The antibody Fv covered a helical surface of an ABM domain-containing protein from Comamonadaceae. Small alanines and other nonpolar side chains lay there among acidic and basic ones.

Target sequence: MRAVMVRYRVKPEMAAENERLVRAVYAELQAVKPAGLSYQTHKLADGVSFVHVAMYGDGVLESPLPGLTAFKAFTADIKARCDELPVTQELQPIGFFSSLS

Starting design: VH: DVQLQESGPSLVKPSQTLSLTCSVTGDSFGFNPWSWIRKFPGNRLEYMGFVSFSGNTDYNPSLKSRISITRDTSKNQYYLDLNSVTTEDTATYYCANFFGDYWGQGTLVTVSA VL: DIVLTQSPATLSVTPGNSVSLSCRASQSVKGVLHWYQQKSHESPRLLIKYAKTLESGIPSRFSGSGSGTDFTLSINSVETEDFGMYFCQQDYESPTTFGGGTKLEIK

Predicted starting complex, target first:
Amino acid sequence: MRAVMVRYRVKPEMAAENERLVRAVYAELQAVKPAGLSYQTHKLADGVSFVHVAMYGDGVLESPLPGLTAFKAFTADIKARCDELPVTQELQPIGFFSSLS
Amino acid sequence: DVQLQESGPSLVKPSQTLSLTCSVTGDSFGFNPWSWIRKFPGNRLEYMGFVSFSGNTDYNPSLKSRISITRDTSKNQYYLDLNSVTTEDTATYYCANFFGDYWGQGTLVTVSA
Amino acid sequence: DIVLTQSPATLSVTPGNSVSLSCRASQSVKGVLHWYQQKSHESPRLLIKYAKTLESGIPSRFSGSGSGTDFTLSINSVETEDFGMYFCQQDYESPTTFGGGTKLEIK
């Protein structure tokens, strides 16, 4: 199992647009339901910083995210939206639990 | 309120380059990808490609050798160039935002000798 | 390329009656199927995203269903402003493709 975190900060005037683009990714994820992916996105309390965490099951060799049309739209101009560029950090999964509906 | 308007010649000769402009008004942020779509006689729609605000492009593979989509962010304009046209390129050409919420009214381009 | 086949090509209906329009994909597009309306001399208008999600400002008499290869756009109690062309679009696999359309006309 592999996990990755990406953190970035958008320009204040771009926060609503970034969130709209991310919500479009999740709409597509609900329609496609790719196997072997756990994905979550959070906007921090400053209203302009975002954290994405992706986890990939064993046997998932390539992320399904780049194949999503909405993900292409989200990433196409991400650097132009940012005050602090995306930083990728490889994570070692230690545990996972959810009972949310 | 986002509005899109296509402009360019209505008649192009075979082997020439078809060049169209999409002018966008009312987009406060300007950071959306913009697409070109065409509608052939007989109501067949074809996605041509997009350009992002940063200049990144994605083209329909069937057109990749002939198409160029560019932009001028200072004018809020997006451009389609389609090289080496034939009569089979006769269509109504639309610009639209990437998600399909906003479309221009379309412009008919006829390719004829 | 994924081929979308819409049927019927033309559908005649008396206002007040309900209709269903079919879109079938040559291979699975999962739920990444959108519906557009195009009236005469107008631009396409997005109605439904991801098979089932109604766009903001679209009347609730429109609904969508289906997944995989078989999709349906339903219009309950058709109104006079609903006549025109309806197109489906898949955006699951590049290149994105459109169906050939269904013309909805007054009976």

All structures were modelled, and every binding effect is a prediction drawn from them. Heavy- and light-chain residues carry the prefixes H: and L:, and target residues have none. Numbering is sequential along each chain, not an antibody scheme. The parent is the best design up to that point.

## Design 1

H:Phe31Ser, H:Asn56Asp and L:Tyr50Ala were made together. H:Phe31 had rested on Met14 and Ala80, H:Asn56 had hydrogen-bonded to the Ala76 backbone, and L:Tyr50 had covered Ala27, Glu28 and Ala31.

Predicted binding was far weaker, with no reliable pose. Losing two aromatic rings and a hydrogen-bond donor probably removed too much at once.

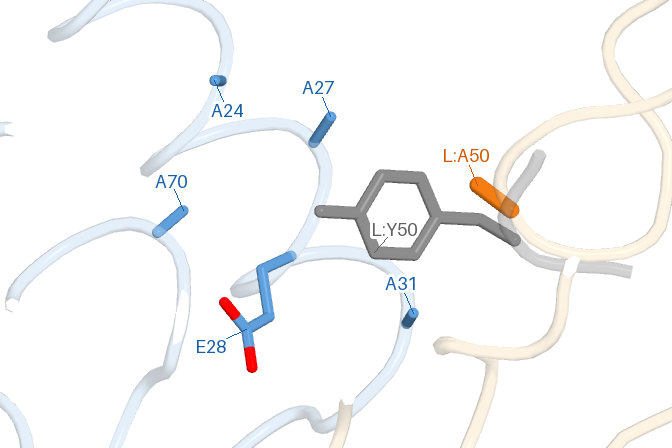
L:Tyr50Ala overlaid on the parent's pose near Ala27, Glu28 and Ala31, with the old side chain gray, the new one orange and target residues blue. These views use one predicted model apiece and draw its polar contacts as dashes; the text goes by what most predictions agree on, which may be fewer bonds.

## Design 2

H:Asn32Gly replaced a hydrogen-bond partner of Arg20, and H:Phe53Lys replaced a residue whose backbone bonded to Asp77.

The design ranked about level with the parent, which was kept. H:Gly32 only grazed Glu17 and Arg20, while H:Phe31 gained contact with Arg20. H:Lys53 retained the backbone bond, which needs no particular side chain.

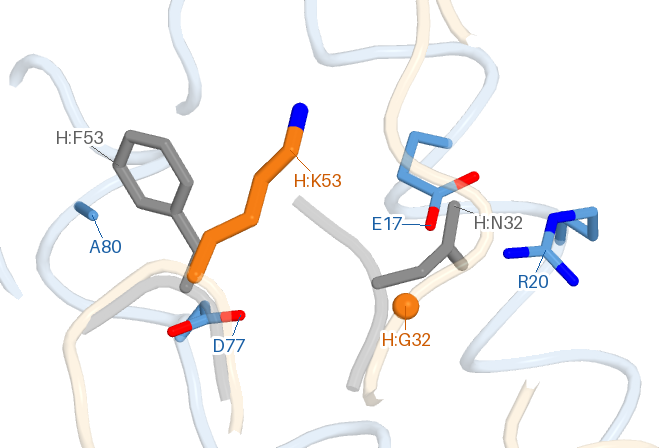
H:Asn32Gly and H:Phe53Lys with Glu17, Arg20, Asp77 and Ala80.

## Design 3

H:Asn32Val was paired with L:Asp91Thr. H:Asn32 had bonded to Arg20, and L:Asp91 had lain against Thr69, bonding through both backbone and side chain.

Predicted affinity was higher, and this became the parent. H:Val32 leaned on Glu17, while L:Thr91 kept only the backbone bond. Elsewhere, H:Asp101 formed a salt bridge with Arg20, H:Phe53 met Ala80, and L:Val32 met Glu28. These gains may have outweighed the lost bonds, though neither change could be credited alone.

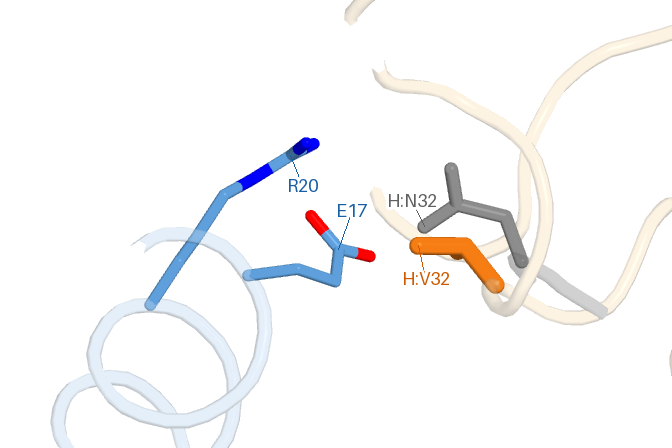
H:Asn32Val beside Glu17 and Arg20.

## Design 4

The changes were H:Ser28Tyr, H:Asp101Glu and L:Tyr50Lys. H:Ser28 had made no lasting contact, H:Asp101 had paired with Arg20, and L:Tyr50 had spanned Ala27, Glu28 and Ala31.

This ranked far lower and gave no dependable pose. Although lysine could in principle pair with Glu28, it may have been a poor substitute for a flat ring over two alanines.

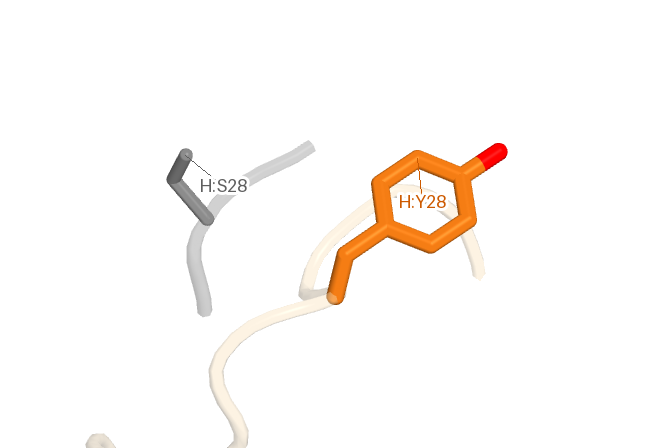
H:Ser28Tyr overlaid on the parent's pose, with no target residue near enough to draw.

## Design 5

L:Val32Ile and L:Tyr50Arg altered two residues that had both touched Glu28, the tyrosine also reaching Ala27 and Ala31.

By the model, binding was far less likely, and the pose was uncertain. A positive charge again seemed unable to replace the ring, although the larger isoleucine could also have crowded the site.

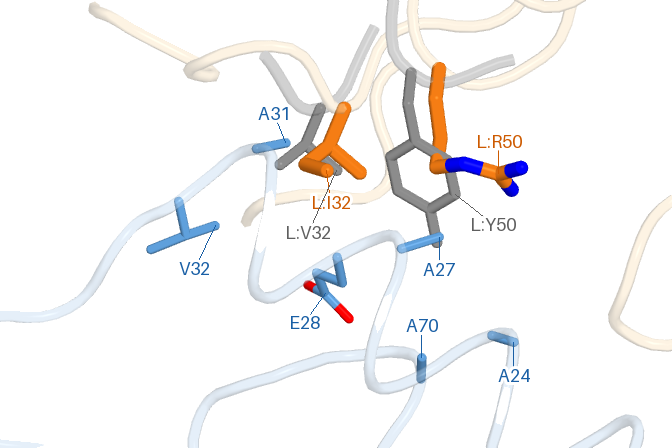
L:Tyr50Arg and L:Val32Ile near Ala27, Glu28 and Ala31.

## Design 6

H:Ser54Arg and H:Asp101Arg introduced two arginines. H:Ser54 had held Asp77 through backbone and side chain, and H:Asp101 had formed the Arg20 salt bridge.

The result was a far poorer predicted binder that could not be placed reliably. Arginine probably could not reproduce serine's short-range bond, and the charge reversal may have repelled Arg20.

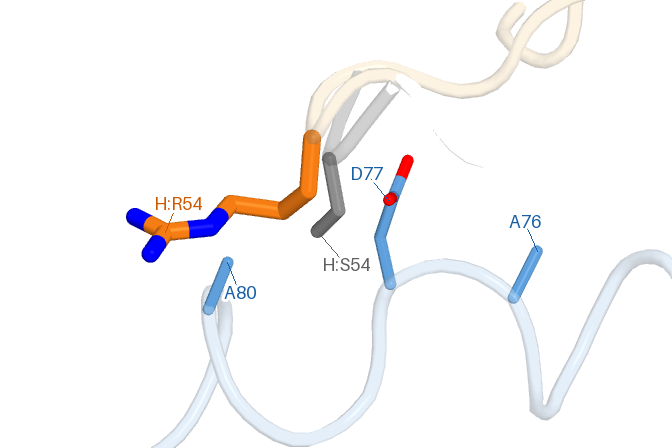
H:Ser54Arg near Ala76, Asp77 and Ala80.

## Design 7

This design combined H:Phe31Arg, H:Phe53Gln and L:Lys30Leu. H:Phe31 had touched Met14, Ala80 and Arg81. H:Phe53 had lain on Asp77 and Ala80, its backbone bonded to Asp77, and L:Lys30 had touched the target's Val32.

Predicted binding was weaker. H:Arg31 bonded to the Glu13 backbone and lay along Met14 and Glu17, while H:Gln53 kept only the backbone bond. L:Leu30 still reached Val32, but L:Tyr92 no longer did. Reduced nonpolar contact at Ala80 and Val32 was a plausible cause.

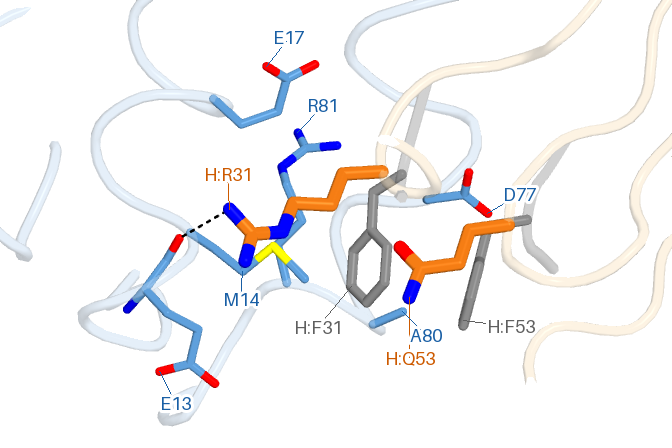
H:Phe31Arg and H:Phe53Gln with Glu13, Met14, Glu17, Asp77 and Ala80.

## Design 8

H:Ser52Gly and H:Ser54Thr changed both serines bonded to Asp77, and L:Tyr92Phe changed a ring resting on the target's Val32.

Predicted affinity was much lower, and no trustworthy pose emerged. Glycine lacks a hydroxyl and threonine adds a methyl beside its own, so the hold on Asp77 may have been disturbed.

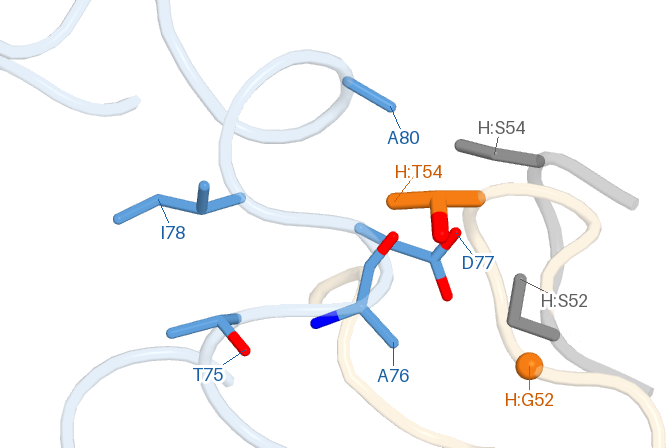
H:Ser54Thr and H:Ser52Gly overlaid on the parent's pose near Ala76, Asp77 and Ala80.

## Design 9

H:Ser52Ile replaced a hydroxyl bonded to Asp77. L:Thr91Asp restored the starting residue where threonine's backbone had bonded to Thr69.

The design ranked far below the parent, without a credible pose. Since the starting design had accommodated L:Asp91, suspicion fell mainly on isoleucine, whose side chain cannot hydrogen-bond to a carboxylate.

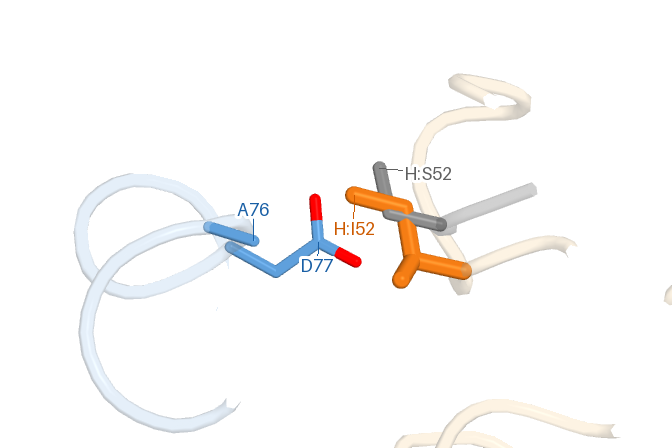
H:Ser52Ile beside Ala76 and Asp77.

## Design 10

L:Gly31Val, L:Val32Ile and L:Tyr50Ala came together. L:Gly31 had shared a backbone-to-backbone bond with Ala31, L:Val32 had touched Glu28, and L:Tyr50 had covered Ala27, Glu28 and Ala31.

Far weaker binding was predicted, with the pose unresolved. Removing the ring was again a likely contributor, and branched valine may have hindered the close approach of the backbones.

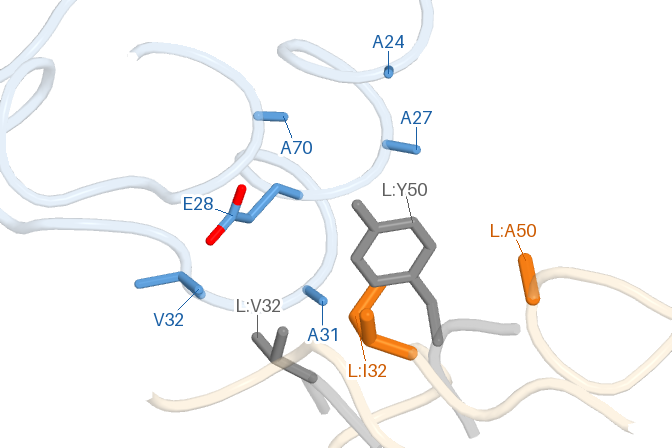
L:Val32Ile and L:Tyr50Ala near Ala27, Glu28 and Ala31.

## Design 11

The changes were H:Phe53Arg, H:Asp58Glu and L:Gly31Ala. H:Phe53 had touched Asp77 and Ala80 and bonded to Asp77 by its backbone. H:Asp58 had lacked a stable partner, and L:Gly31 had bonded to the Ala31 backbone.

This was a better predicted binder and became the parent. Both backbone bonds survived. H:Glu58 formed a salt bridge with Lys72, presumably through its longer reach, and L:Ala31 added packing against the target's Ala31. H:Phe99 gained Ala70 and Ala73, and H:Phe31 gained Asp77. H:Val32 loosened from Glu17, and both H:Phe99 and H:Asp101 left Arg20, so that salt bridge appeared dispensable.

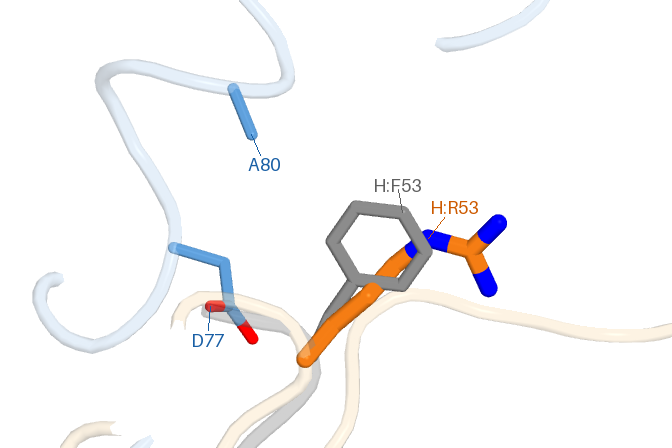
H:Phe53Arg beside Asp77 and Ala80.

## Design 12

H:Phe98Trp, L:Lys30Phe and L:Val32Phe each introduced a larger ring or a new one. H:Phe98 had sat on Thr69 and Ala73, L:Lys30 on the target's Val32, and L:Val32 on Glu28.

The model made binding much less likely and settled on no pose. The added bulk may have overfilled sites already in contact.

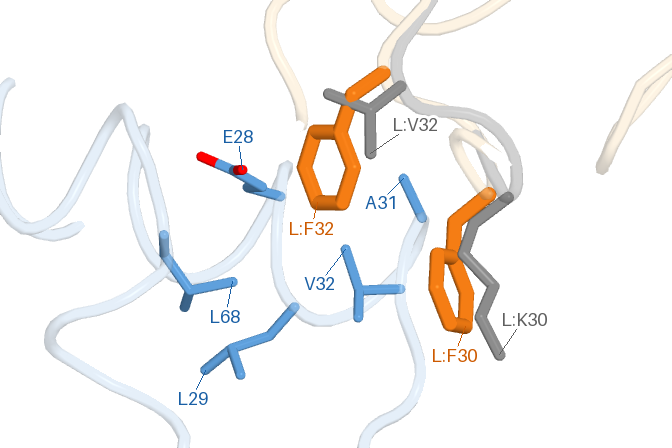
L:Val32Phe and L:Lys30Phe overlaid on the parent's pose near Glu28, Ala31 and Val32.

## Design 13

H:Ser52Leu was paired with L:Ala31Ile. The serine had bonded to Asp77, and the alanine had nestled against the target's Ala31, their backbones bonded.

Predicted affinity fell sharply, leaving no reliable pose. Leucine removed the hydroxyl, and isoleucine was perhaps too large for so close a contact.

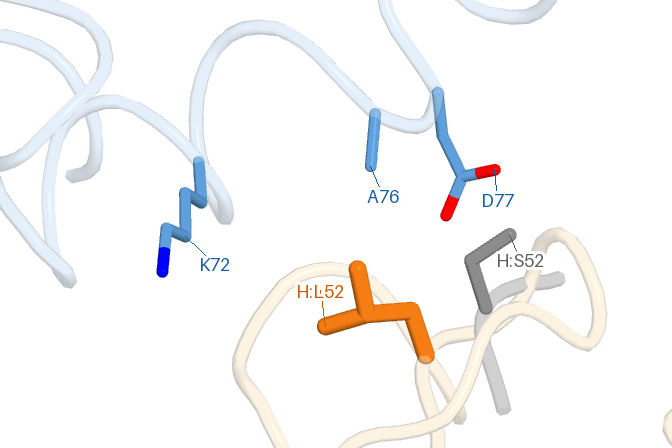
H:Ser52Leu near Lys72, Ala76 and Asp77.

## Design 14

H:Ser52His and H:Asn56Ile replaced the hydrogen-bond partners of Asp77 and the Ala76 backbone, respectively.

The design ranked far lower. H:His52 lay on Ala73 and Ala76 without bonding to Asp77, H:Ile56 merely brushed Ala76, and H:Phe31 lost Asp77, Ala80 and Arg81. The new packing apparently could not make up for these losses.

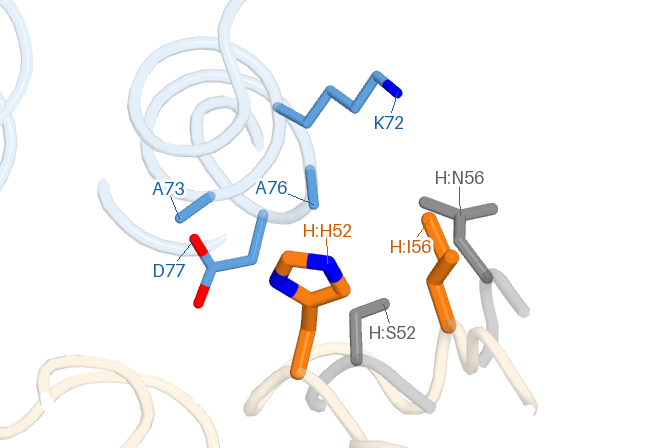
H:Ser52His and H:Asn56Ile with Ala73, Ala76 and Asp77.

## Design 15

This design combined H:Gly30Ser, H:Val32Asp and L:Thr96Leu. H:Gly30 had grazed Glu17, H:Val32 had grazed Glu17 and Leu21, and L:Thr96 had made no persistent contact.

Predicted binding was essentially unchanged, and the parent stayed. H:Asp32 formed a salt bridge with Arg20 but sat near the like-charged Glu17, effects that may have cancelled. H:Ser30 only skimmed Glu17 and Arg20, as L:Leu96 did Thr69.

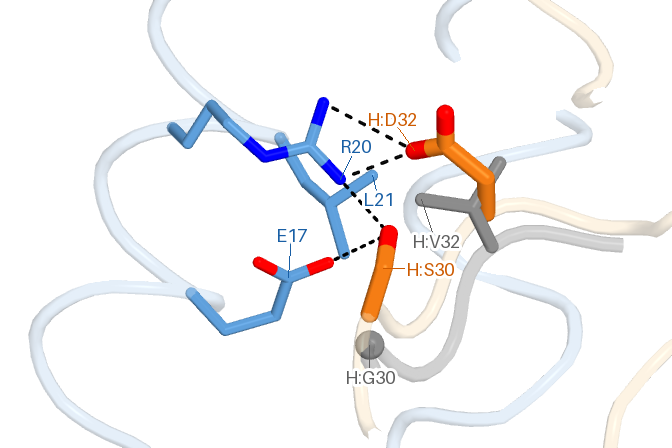
H:Val32Asp and H:Gly30Ser with Glu17, Arg20 and Leu21.

## Design 16

The changes were H:Ser52Lys, H:Arg53His and L:Ser94Glu. H:Ser52 and the H:Arg53 backbone had bonded to Asp77, and L:Ser94 to Lys72.

This was a much poorer predicted binder, with no convincing pose. Both new charges complemented their nearby target residues, but the longer side chains may not have fitted where serines had.

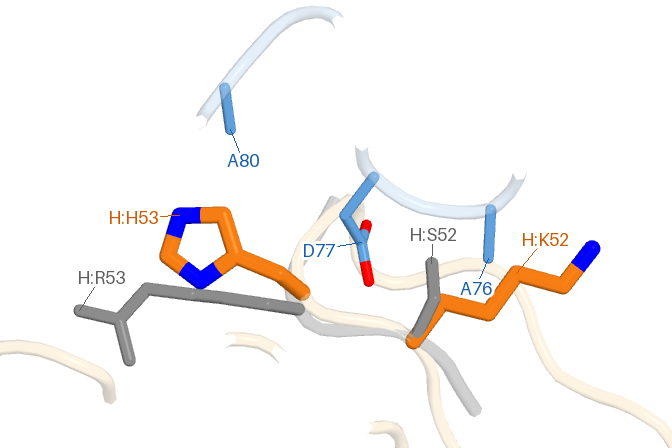
H:Ser52Lys and H:Arg53His near Ala76, Asp77 and Ala80.

## Design 17

H:Val32Asp was combined with H:Pro33Leu and H:Gly100Leu. H:Val32 had lightly touched Glu17 and Leu21, H:Pro33 had rested on Ala73, and H:Gly100 had lacked a steady contact.

Predicted binding was stronger, and the changes were kept. H:Asp32 now formed a salt bridge with Arg81, bonded to Glu17 through its backbone, and packed against Glu17 and the like-charged Asp77. H:Leu33 stayed on Ala73, and H:Leu100 found no stable partner. H:Phe31 moved from Met14, Asp77 and Ala80 to Arg20, H:Asn56 gained a bond to Asp77, and H:Glu58 packed against Lys72.

The same aspartate had brought no net gain in design 15, so its setting probably mattered. Replacing proline may have let the loop rearrange.

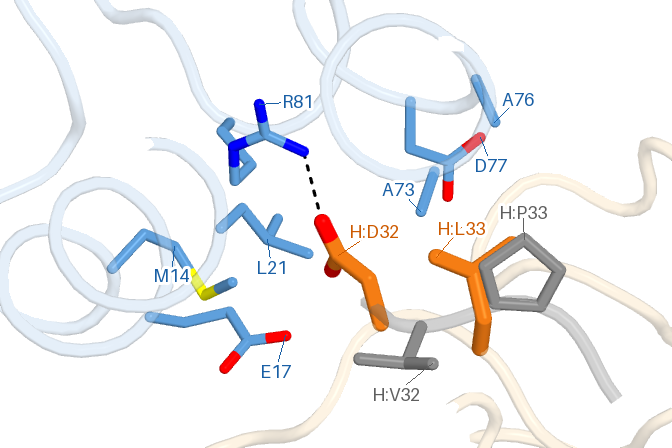
H:Val32Asp and H:Pro33Leu with Glu17, Ala73, Asp77 and Arg81.

## The resulting design

Design 17 was the best overall, ranking far above the start with a confidently modelled interface. It carried H:Asn32Asp, H:Pro33Leu, H:Phe53Arg, H:Asp58Glu, H:Gly100Leu, L:Gly31Ala and L:Asp91Thr.

Final design: VH: DVQLQESGPSLVKPSQTLSLTCSVTGDSFGFDLWSWIRKFPGNRLEYMGFVSRSGNTEYNPSLKSRISITRDTSKNQYYLDLNSVTTEDTATYYCANFFLDYWGQGTLVTVSA VL: DIVLTQSPATLSVTPGNSVSLSCRASQSVKAVLHWYQQKSHESPRLLIKYAKTLESGIPSRFSGSGSGTDFTLSINSVETEDFGMYFCQQTYESPTTFGGGTKLEIK

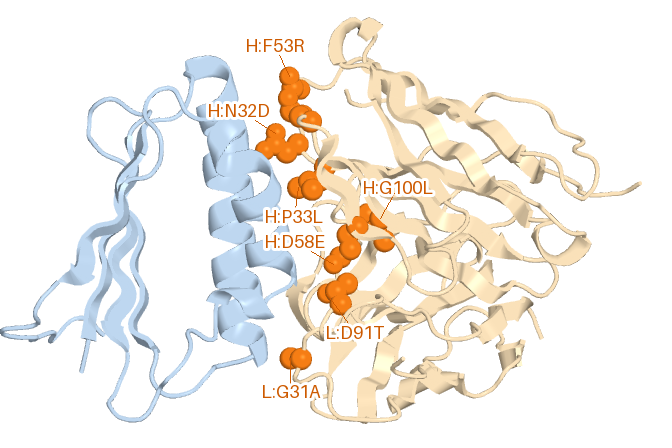
The whole final complex, with the target pale blue, the binder pale orange and side chains differing from the start as orange spheres.

## What the predictions favored

The predictions favored small polar side chains around Asp77, supplied by H:Ser52, H:Ser54 and H:Asn56. H:53 contributed a backbone bond and tolerated several side chains. Aromatic rings covered the alanine-rich surface: L:Tyr50 on Ala27, Glu28 and Ala31, H:Phe98 on Thr69 and Ala73, and H:Phe99 on Arg20, Leu21, Ala24 and Ala70.

A small residue suited L:31, where the backbone met Ala31. L:Thr91 held Thr69 by its backbone, while L:Lys30 and L:Tyr92 covered the target's Val32. Acidic side chains able to reach a basic partner, H:Glu58 to Lys72 and H:Asp32 to Arg81, accompanied predicted gains.

Every design that replaced H:Ser52, H:Ser54, H:Asn56 or L:Tyr50, or enlarged L:Val32, ranked far lower, although no change was tested alone. The predictions argued against trading these hydrogen bonds and this ring for bulk, or for a charge that merely looked complementary.